# Tuning a helical minibinder against RaiA

The starting design is a 75-residue minibinder that rests its second and third helices against RaiA, a bacterial ribosome-associated translation inhibitor. All structures and outcomes described here are computed rather than measured.

Target sequence: MRLISFQGTNMDLTDAIRAYVNEKLEAIDKLTQDFGTAAELRIEVGKTTNHHAKGPHFRAEMQLSVPGEVLRAVEEAEDLYESIDKVKDQLRRQLKNYKERLIERSQHVVRPDKE

Starting binder sequence: SAELFERALGWMERSAEGVGAPEAEDARLQAEYRQILQEVEQAVRREGSPALEELATQLIMAQMIHKRKRRALAQ

The predicted pose of the binder on its target:
């Protein structure tokens, strides 16, 4: 997997944030080992500016380009690291689903004259 | 470029036939996969032809199917 970009919006990307994101990406990297550099990842994290609501204050987004698709996850949380955990878990679920869909499609091409 | 197509297609055939291969033989098959995939990806970036892009996709699918079938046999 290739990390194409990692951007911060309304916040600085500290070394601690970069290290945390890199640690969480290990699970995604393992799932994309078979894709080589055909799997391309873009990351954005940031603060929301909504001070009037008691809703989430941080947002994380991941976009993973894979053959034929772009998998996109967006999660919000009151804690930045929680938003990163959530978005990584959501992307991992989508990626597992994508891999199953690929395998299932290739296995449905069955010749009628066999069996 | 023709040589690359033949190497990738040959690998896909061997991966389909070699699902039950011993771990040492499969390790060699996996090393070949990584090398062929890297070369195909580099060719796609240089030329960008639809045929090379399709080859890369089919190579990845063959690898995923191979690994899944091996896991099923281990159970």
């Amino acid at each position: 997997m290739r990390l194409i970009s990692f951007q911060g919006t309304n916040m600085d990307l500290t070394d601690a944030i970069r290290a945390y994101v890199n640690e969480k990406l290990e699970a995604i990297d393992k799932l994309t080992q078979d894709f080589g550099t055909a799997a391309e990842l873009r990351i954005e994290v940031g603060k929301t500016t909504n001070h009037h609501a008691k809703g989430p204050h941080f947002r994380a987004e991941m976009q993973l380009s894979v053959p034929g698709e772009v998998l996109r996850a967006v999660e919000e949380a009151e804690d930045l690291y929680e938003s990163i955990d959530k978005v990584k878990d959501q992307l991992r679920r989508q990626l597992k689903n994508y891999k199953e869909r690929l395998i299932e499609r290739s296995q449905h091409v069955v010749r009628p004259d066999k069996e | 470029s023709a040589e690359l197509f033949e190497r990738a297609l040959g690998w896909m055939e061997r991966s389909a036939e070699g699902v039950g291969a011993p771990e040492a033989e499969d390790a060699r098959l996996q090393a070949e996969y990584r090398q062929i995939l890297q070369e195909v990806e580099q060719a796609v970036r240089r030329e960008g032809s639809p045929a090379l892009e399709e080859l890369a996709t089919q190579l990845i699918m063959a690898q995923m199917i191979h690994k899944r079938k091996r896991r099923a046999l281990a159970q």

Binder helix 2 follows the target from Asp34 to Ala38, where a helix gives way to a loop, and meets it through Tyr33, Leu37, Glu41 and Arg45. On binder helix 3, Ile60 lies against target Phe35, while Gln63 and Lys67 engage target Asp34. Binder Met61, Met64 and Arg68 reach another helical stretch of the target, from Lys99 to Ser106.

Each trial edits the best binder so far, called the current lead, and is compared with it.

## Trial 1: Arg68→Tyr

Arg68→Tyr, on helix 3, is computed to be unfavorable. The arginine forms a salt bridge with target Glu100, which neutral tyrosine cannot replace. That loss may contribute, although the variant cannot be placed reliably on the target. The starting design remains the current lead.

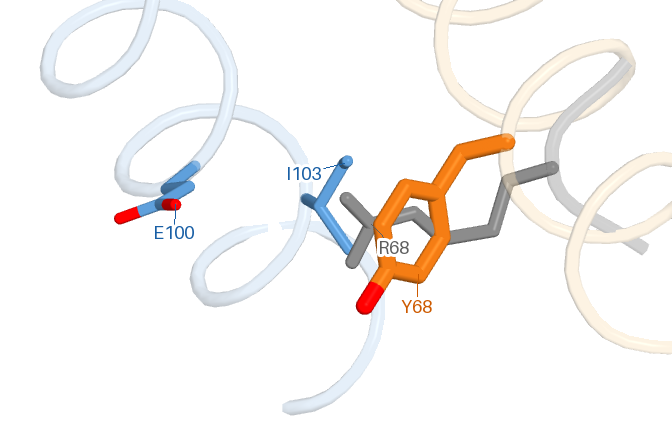
Arg68→Tyr is shown near target Glu100 and Ile103, with the old side chain gray, the new one orange and target residues blue. In every panel, a dashed line is a polar contact in that particular model; the discussion ignores those that don't recur across predictions.

## Trial 2: Gln38→Glu

On helix 2, Gln38→Glu is computed to be favorable and is carried forward. The edit adds a negative charge with little change in shape. Neither side chain makes a lasting contact with the target, so the contacts do not explain the gain.

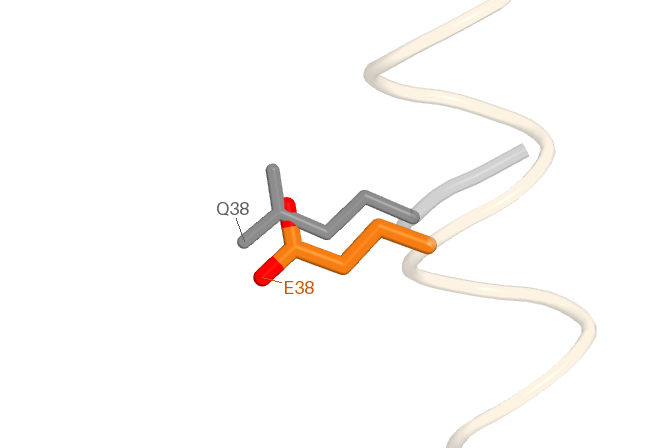
Gln38→Glu is shown with no target residue close enough to draw.

## Trial 3: Ala56→Gln

Ala56→Gln, on helix 3, is computed to be neutral and is not kept. Alanine has no stable target contact, and glutamine only grazes target Ala38. Binder Arg45 gains bonds to target Glu40 and the Thr37 backbone, while binder Glu41 loses its packing against target Ala38. These shifts may offset one another.

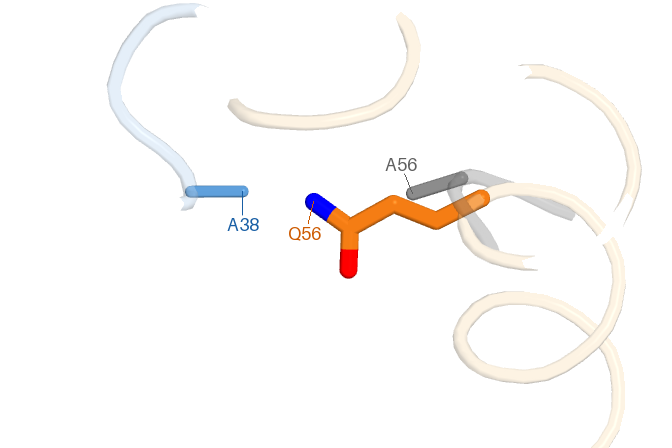
Ala56→Gln is shown beside target Ala38.

## Trial 4: Tyr33→Phe, Glu41→Lys, Gln63→Ser, Lys67→Leu

Together, Tyr33→Phe, Glu41→Lys, Gln63→Ser and Lys67→Leu are computed to be strongly unfavorable and are dropped. In the current lead, Tyr33, Gln63 and Lys67 all make polar contacts with target Asp34, and Glu41 hydrogen-bonds to the adjoining target loop. Disturbing both sites plausibly explains the result, but the variant's placement is uncertain and no single edit can be blamed.

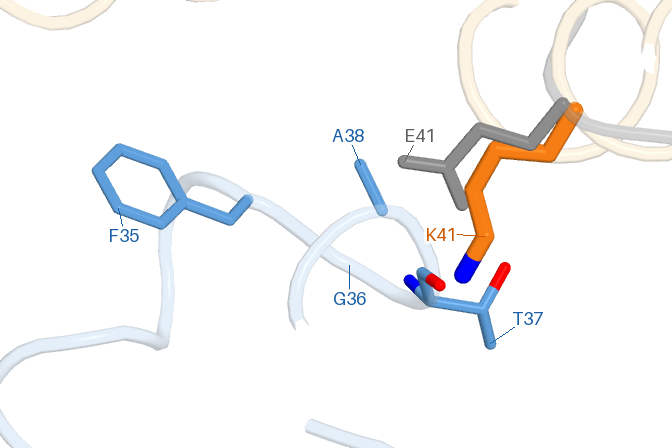
Glu41→Lys is shown near target Phe35 to Ala38, with the variant laid onto the earlier design's pose.

## Trial 5: Arg68→Glu

The charge reversal Arg68→Glu is computed to be strongly unfavorable, and the current lead stands. An acid replaces the salt-bridge partner of target Glu100. Repulsion could explain why this costs more than tyrosine does, though no dependable model of the complex is available to show it.

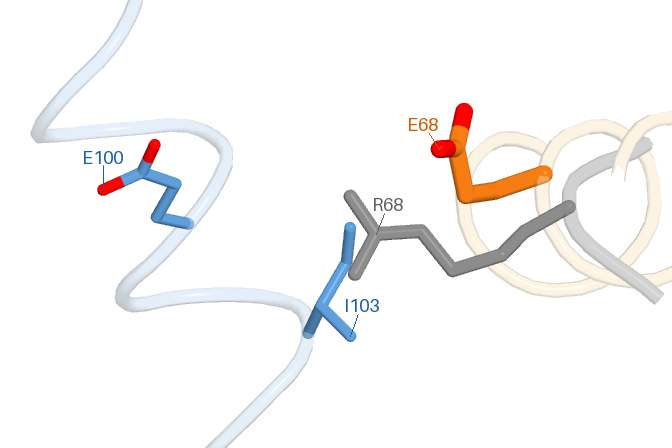
Arg68→Glu is shown with target Glu100 and Ile103.

## Trial 6: Glu41→Thr

Glu41→Thr, on helix 2, is computed to be strongly favorable and enters the current lead. Glutamate lies along target Gly36 to Ala38, hydrogen-bonding to Thr37 and the loop backbone, whereas threonine simply rests against target Ala38.

Its neighbors adjust. Binder Glu38 gains a hydrogen bond to target Thr37, and binder Arg45 shifts from that residue's side chain to its backbone while forming a salt bridge with target Glu40. Binder Met64 loses contact with target Phe35. The shorter side chain may let its neighbors fit the loop better, suggesting that a residue's own hydrogen bonds are an incomplete guide to its value.

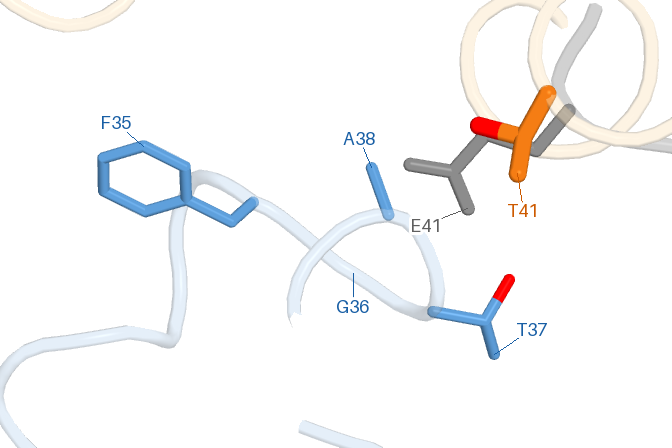
Glu41→Thr is shown against target Phe35, Gly36, Thr37 and Ala38.

## Trial 7: Met61→Phe

On helix 3, Met61→Phe is computed to be strongly unfavorable and is discarded. Both side chains contact target Leu102, Arg105 and Ser106, and binder Ile65 even gains contact with target Ile103. The contacts alone do not explain the penalty; perhaps a rigid ring fits this helical surface less well than flexible methionine.

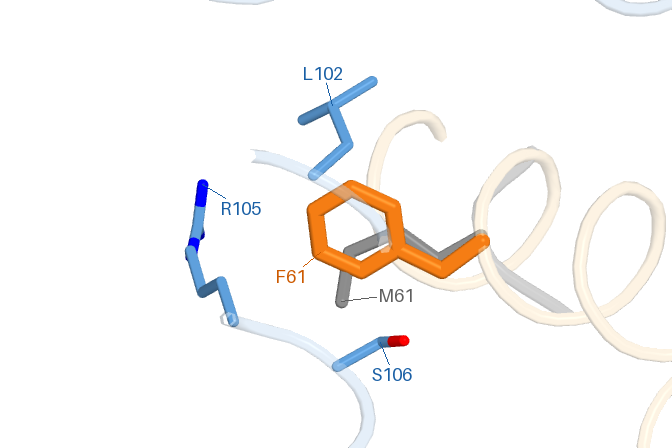
Met61→Phe is shown with target Leu102, Arg105 and Ser106.

## Trial 8: Arg45→Lys, Gln63→Ile, Lys67→Gln, Arg68→Leu

The combination of Arg45→Lys, Gln63→Ile, Lys67→Gln and Arg68→Leu is computed to make little difference and is not adopted. Binder Lys45 keeps the salt bridge to target Glu40 but loses the backbone bond to target Thr37. Binder Ile63 and, faintly, Gln67 still touch target Asp34, without the former polar bonds.

By now binder Arg68 lies against target Ile103 instead of pairing with Glu100, and leucine preserves that contact. Retained packing and charge may explain the tolerance, although gains could be masking losses.

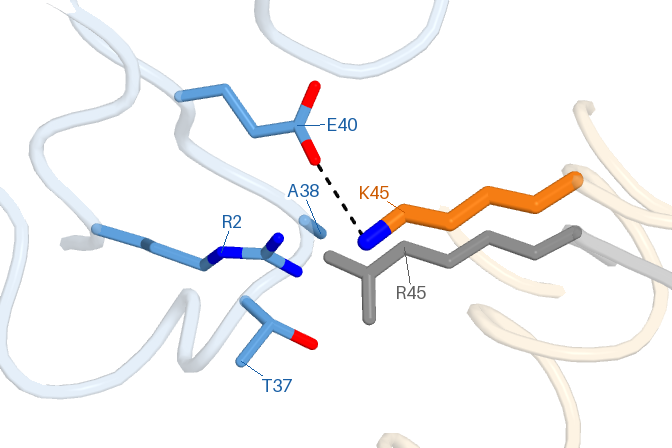
Arg45→Lys is shown with target Arg2, Thr37, Ala38 and Glu40.

## Trial 9: Lys67→Arg

Lys67→Arg is computed to be neutral, so lysine stays. From helix 3, either side chain lies against target Asp34 and forms a salt bridge with it. Arginine adds a hydrogen bond to target Gln33, which brings no evident benefit.

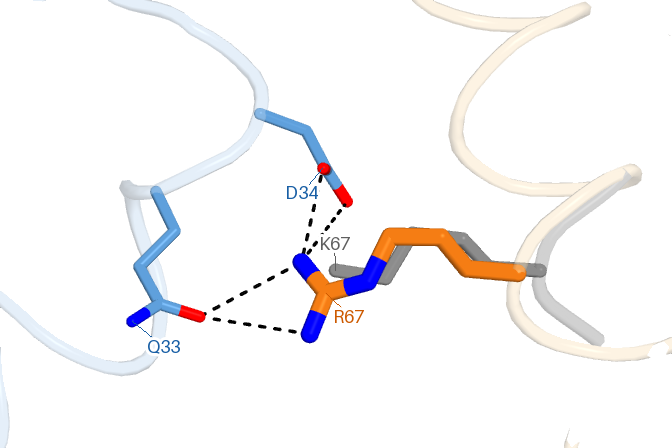
Lys67→Arg is shown beside target Gln33 and Asp34.

## Trial 10: Glu38→Met

The computed effect of Glu38→Met is unfavorable, and glutamate is retained. Binder Glu38 now hydrogen-bonds to target Thr37, whereas methionine finds no stable partner. Binder Arg68 also loses contact with target Ile103. Since glutamate outperforms glutamine even before that hydrogen bond appears, its charge may matter as well.

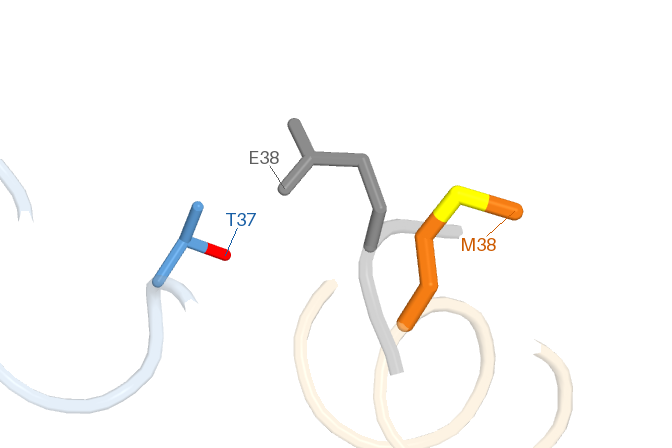
Glu38→Met is shown beside target Thr37.

## Trial 11: Arg45→Thr, Thr57→Tyr, Ile60→Trp, Ile65→Asn

Arg45→Thr, Thr57→Tyr, Ile60→Trp and Ile65→Asn are jointly computed to be strongly unfavorable, and none is kept. In the current lead, Arg45 pairs with target Glu40 and Ile60 fits against target Phe35 and Pro67, while binder Thr57 and Ile65 make only glancing contacts. A lost salt bridge and crowding by large rings are plausible causes, but the variant has no reliable placement and the edits cannot be separated.

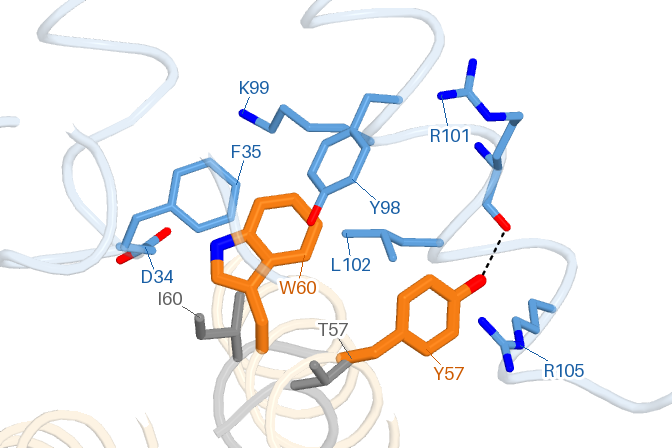
Ile60→Trp and Thr57→Tyr are shown with target residues including Phe35, Tyr98, Leu102 and Arg105.

## Trial 12: Thr57→Ile

Thr57→Ile, on helix 3, is computed to be neutral and leaves the current lead unchanged. Threonine brushes target Pro67, Leu102 and Arg105. The more hydrophobic isoleucine settles against target Pro67, and binder Glu53 gains a hydrogen bond to the backbone of target Gly68, yet the closer fit yields no clear advantage.

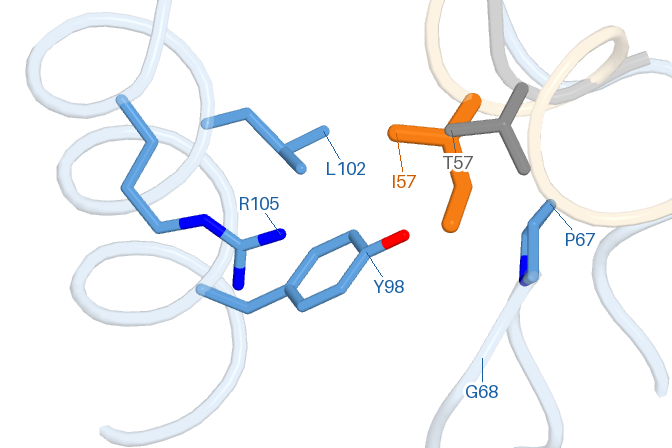
Thr57→Ile is shown with target Pro67, Gly68, Tyr98, Leu102 and Arg105.

## Trial 13: Ala56→Gln

Applied to the current lead, Ala56→Gln is computed to be favorable and is carried forward. Unlike alanine, glutamine reaches target Ala38 and Pro67, if only lightly. Binder Tyr33 gains packing against target Asp34, and binder Met64 regains target Phe35.

The same edit is neutral in trial 3, whose parent differs only in having Glu41 instead of Thr41. Positions 41 and 56 both approach target Ala38, so the residue at one may shape what the other can contribute.

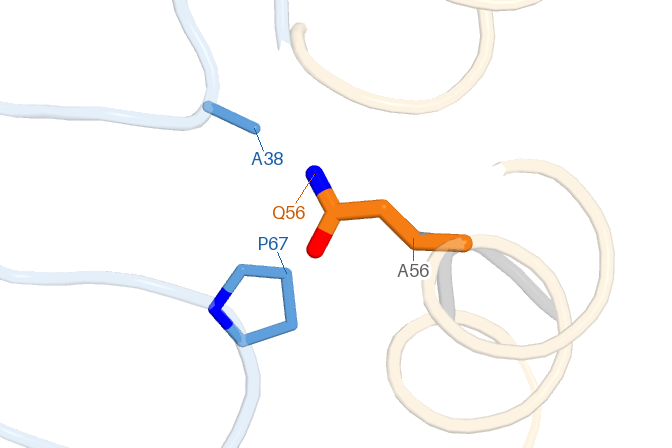
Ala56→Gln is shown with target Ala38 and Pro67.

## Trial 14: Gln56→Met

Little change is computed for Gln56→Met, so glutamine remains. Methionine trades light contacts with target Ala38 and Pro67 for firmer packing against the proline. The tie suggests that reach matters more here than the amide group does.

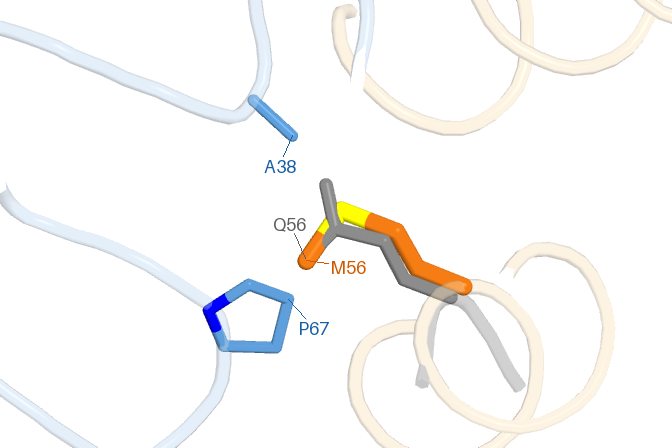
Gln56→Met is shown with target Ala38 and Pro67.

## Trial 15: Thr41→Val, Arg45→His, Glu54→Asp, Met64→Asp

As a group, Thr41→Val, Arg45→His, Glu54→Asp and Met64→Asp are computed to be strongly unfavorable and are rejected. Binder Val41 still meets the target loop, but His45 loses the bonds to target Thr37 and Glu40, and binder Asp54 loses a salt bridge to target Arg105.

Binder Met64 spans target Asp34, Phe35, Lys99, Leu102 and Ile103. Aspartate gives up this packing and puts a negative charge near target Asp34. That is probably costly, though its share of the penalty is not isolated.

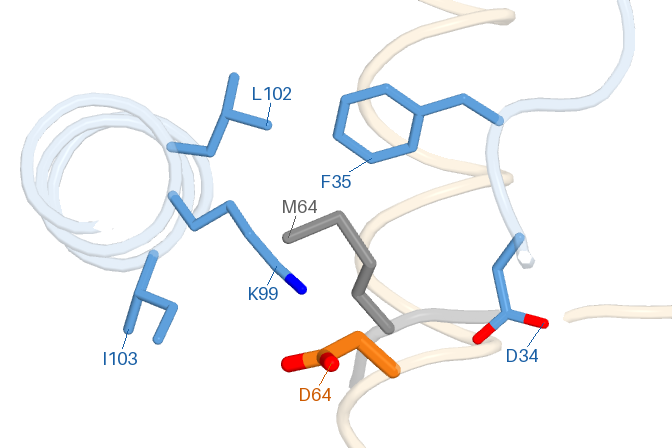
Met64→Asp is shown among target Asp34, Phe35, Lys99, Leu102 and Ile103.

## Trial 16: Ile60→Phe

Ile60→Phe, on helix 3, is computed to be strongly unfavorable and is not kept. Isoleucine contacts target Phe35 and Pro67; phenylalanine keeps Phe35 but exchanges Pro67 for target Asp34 and Leu102. Binder Met64, one turn away, loses target Asp34 and Phe35, suggesting that the ring crowds its neighbor.

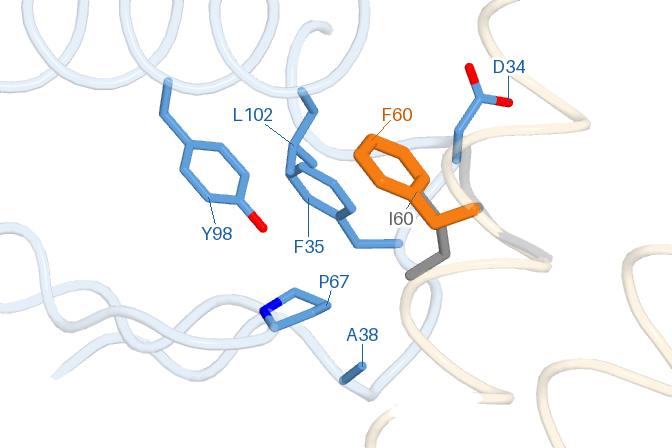
Ile60→Phe is shown with target residues including Asp34, Phe35, Pro67 and Leu102.

## Trial 17: Ile60→Arg

At the same position, Ile60→Arg is computed to be strongly unfavorable, and isoleucine stays. The variant cannot be positioned with confidence. A long, charged side chain presumably suits the nonpolar surface of target Phe35 and Pro67 poorly. Every larger residue tried here appears in a much poorer variant, which points to a size limit as well.

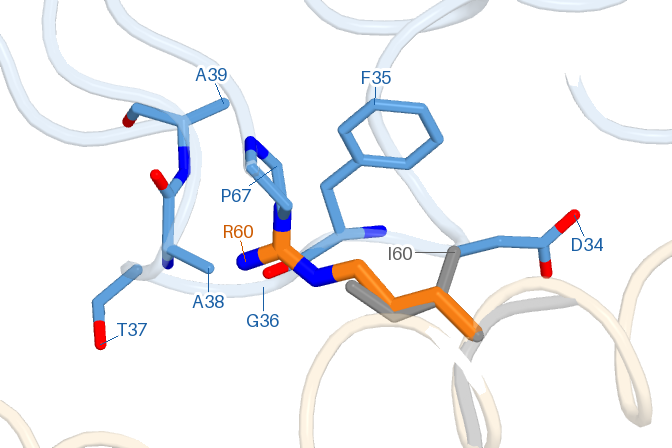
Ile60→Arg is shown near target Phe35, Ala38 and Pro67, with the variant laid onto the earlier design's pose.

## Trial 18: Glu6→Arg, Glu53→Leu, Thr57→Ile, Met61→Thr

Together, Glu6→Arg, Glu53→Leu, Thr57→Ile and Met61→Thr are computed to be favorable, and all enter the current lead. Position 6, on helix 1, has no stable target contact before or after. Binder Leu53 covers target Pro67 and Gly68, where glutamate makes no lasting contact, and binder Ile57 firms up the contact with that proline. Binder position 61 moves from target Leu102 and Ser106 to Ile103, while binder Met64 loses target Phe35.

Better nonpolar coverage of the proline loop may underlie the gain. No single edit can be credited, and Thr57→Ile alone is neutral in trial 12.

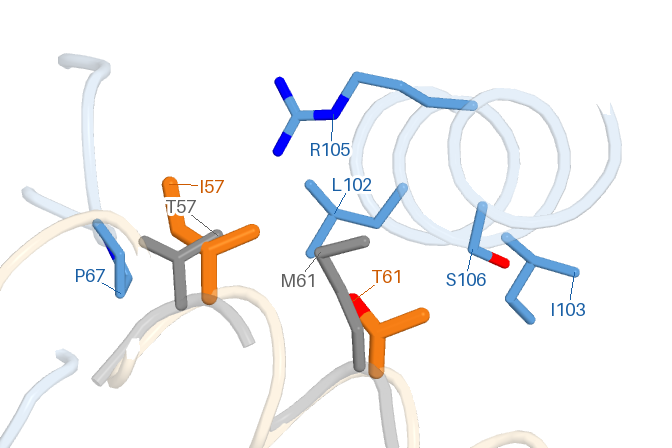
Met61→Thr and Thr57→Ile are shown with target Pro67, Leu102, Ile103, Arg105 and Ser106.

## Trial 19: Glu38→Thr, Arg45→Asp, Leu53→His, Gln63→Tyr

Combining Glu38→Thr, Arg45→Asp, Leu53→His and Gln63→Tyr is computed to be unfavorable, so the current lead stands. Binder positions 38, 45 and 53 all disengage, giving up contacts with target Thr37, Glu40, Pro67 and Gly68. Binder Tyr63 still touches target Asp34 but lacks the hydrogen bond, and binder Tyr33 and Lys67 lose their packing there. The penalty may be spread across these sites.

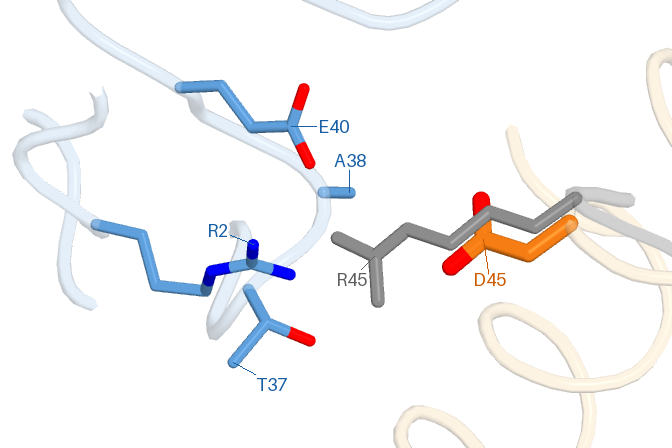
Arg45→Asp is shown with target Arg2, Thr37, Ala38 and Glu40.

## The best design and what RaiA favors

The best design is the variant from trial 18. It carries Glu6→Arg, Gln38→Glu, Glu41→Thr, Glu53→Leu, Ala56→Gln, Thr57→Ile and Met61→Thr. It is computed to be far more favorable than the start, and its interface is predicted with confidence.

Final binder sequence: SAELFRRALGWMERSAEGVGAPEAEDARLQAEYRQILEEVTQAVRREGSPALLELQIQLITAQMIHKRKRRALAQ

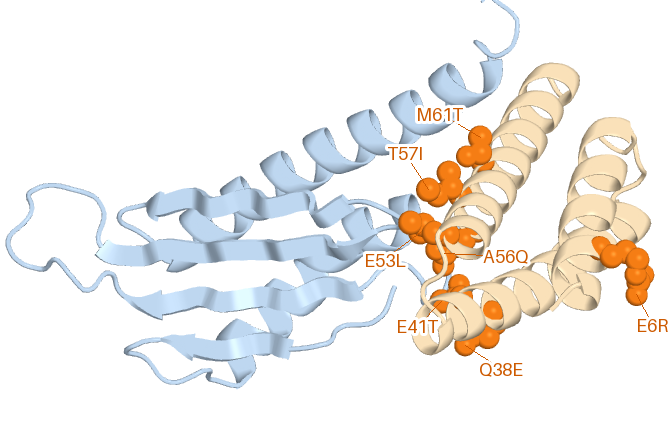
The final complex is shown with the target pale blue, the binder pale orange and side chains that differ from the start as orange spheres.

On binder helix 2, the predictions favor a compact threonine at 41 against target Ala38, flanked by glutamate at 38 for target Thr37 and a long, positive side chain at 45 for target Glu40. Binder Leu37 covers target Phe35, although it is never varied. Binder Tyr33, Gln63 and Lys67 surround target Asp34, with some latitude: arginine serves equally at 67, and one combined variant loses the polar bonds at 63 and 67 without a net cost.

On helix 3, the predictions favor a nonpolar center, with isoleucine at 60 against target Phe35 and methionine at 64 bridging the two target helices. They also favor covering target Pro67 with glutamine or methionine at 56 and aliphatic side chains at 53 and 57. Support for the choices at 45, 53, 57 and 64, and for threonine at 61, rests on contacts and combined edits.

The predictions disfavor bulky or charged residues at binder position 60, phenylalanine at 61, and glutamate or tyrosine at 68. Acids at 45 and 64, where the target presents acids of its own, are probably also best avoided.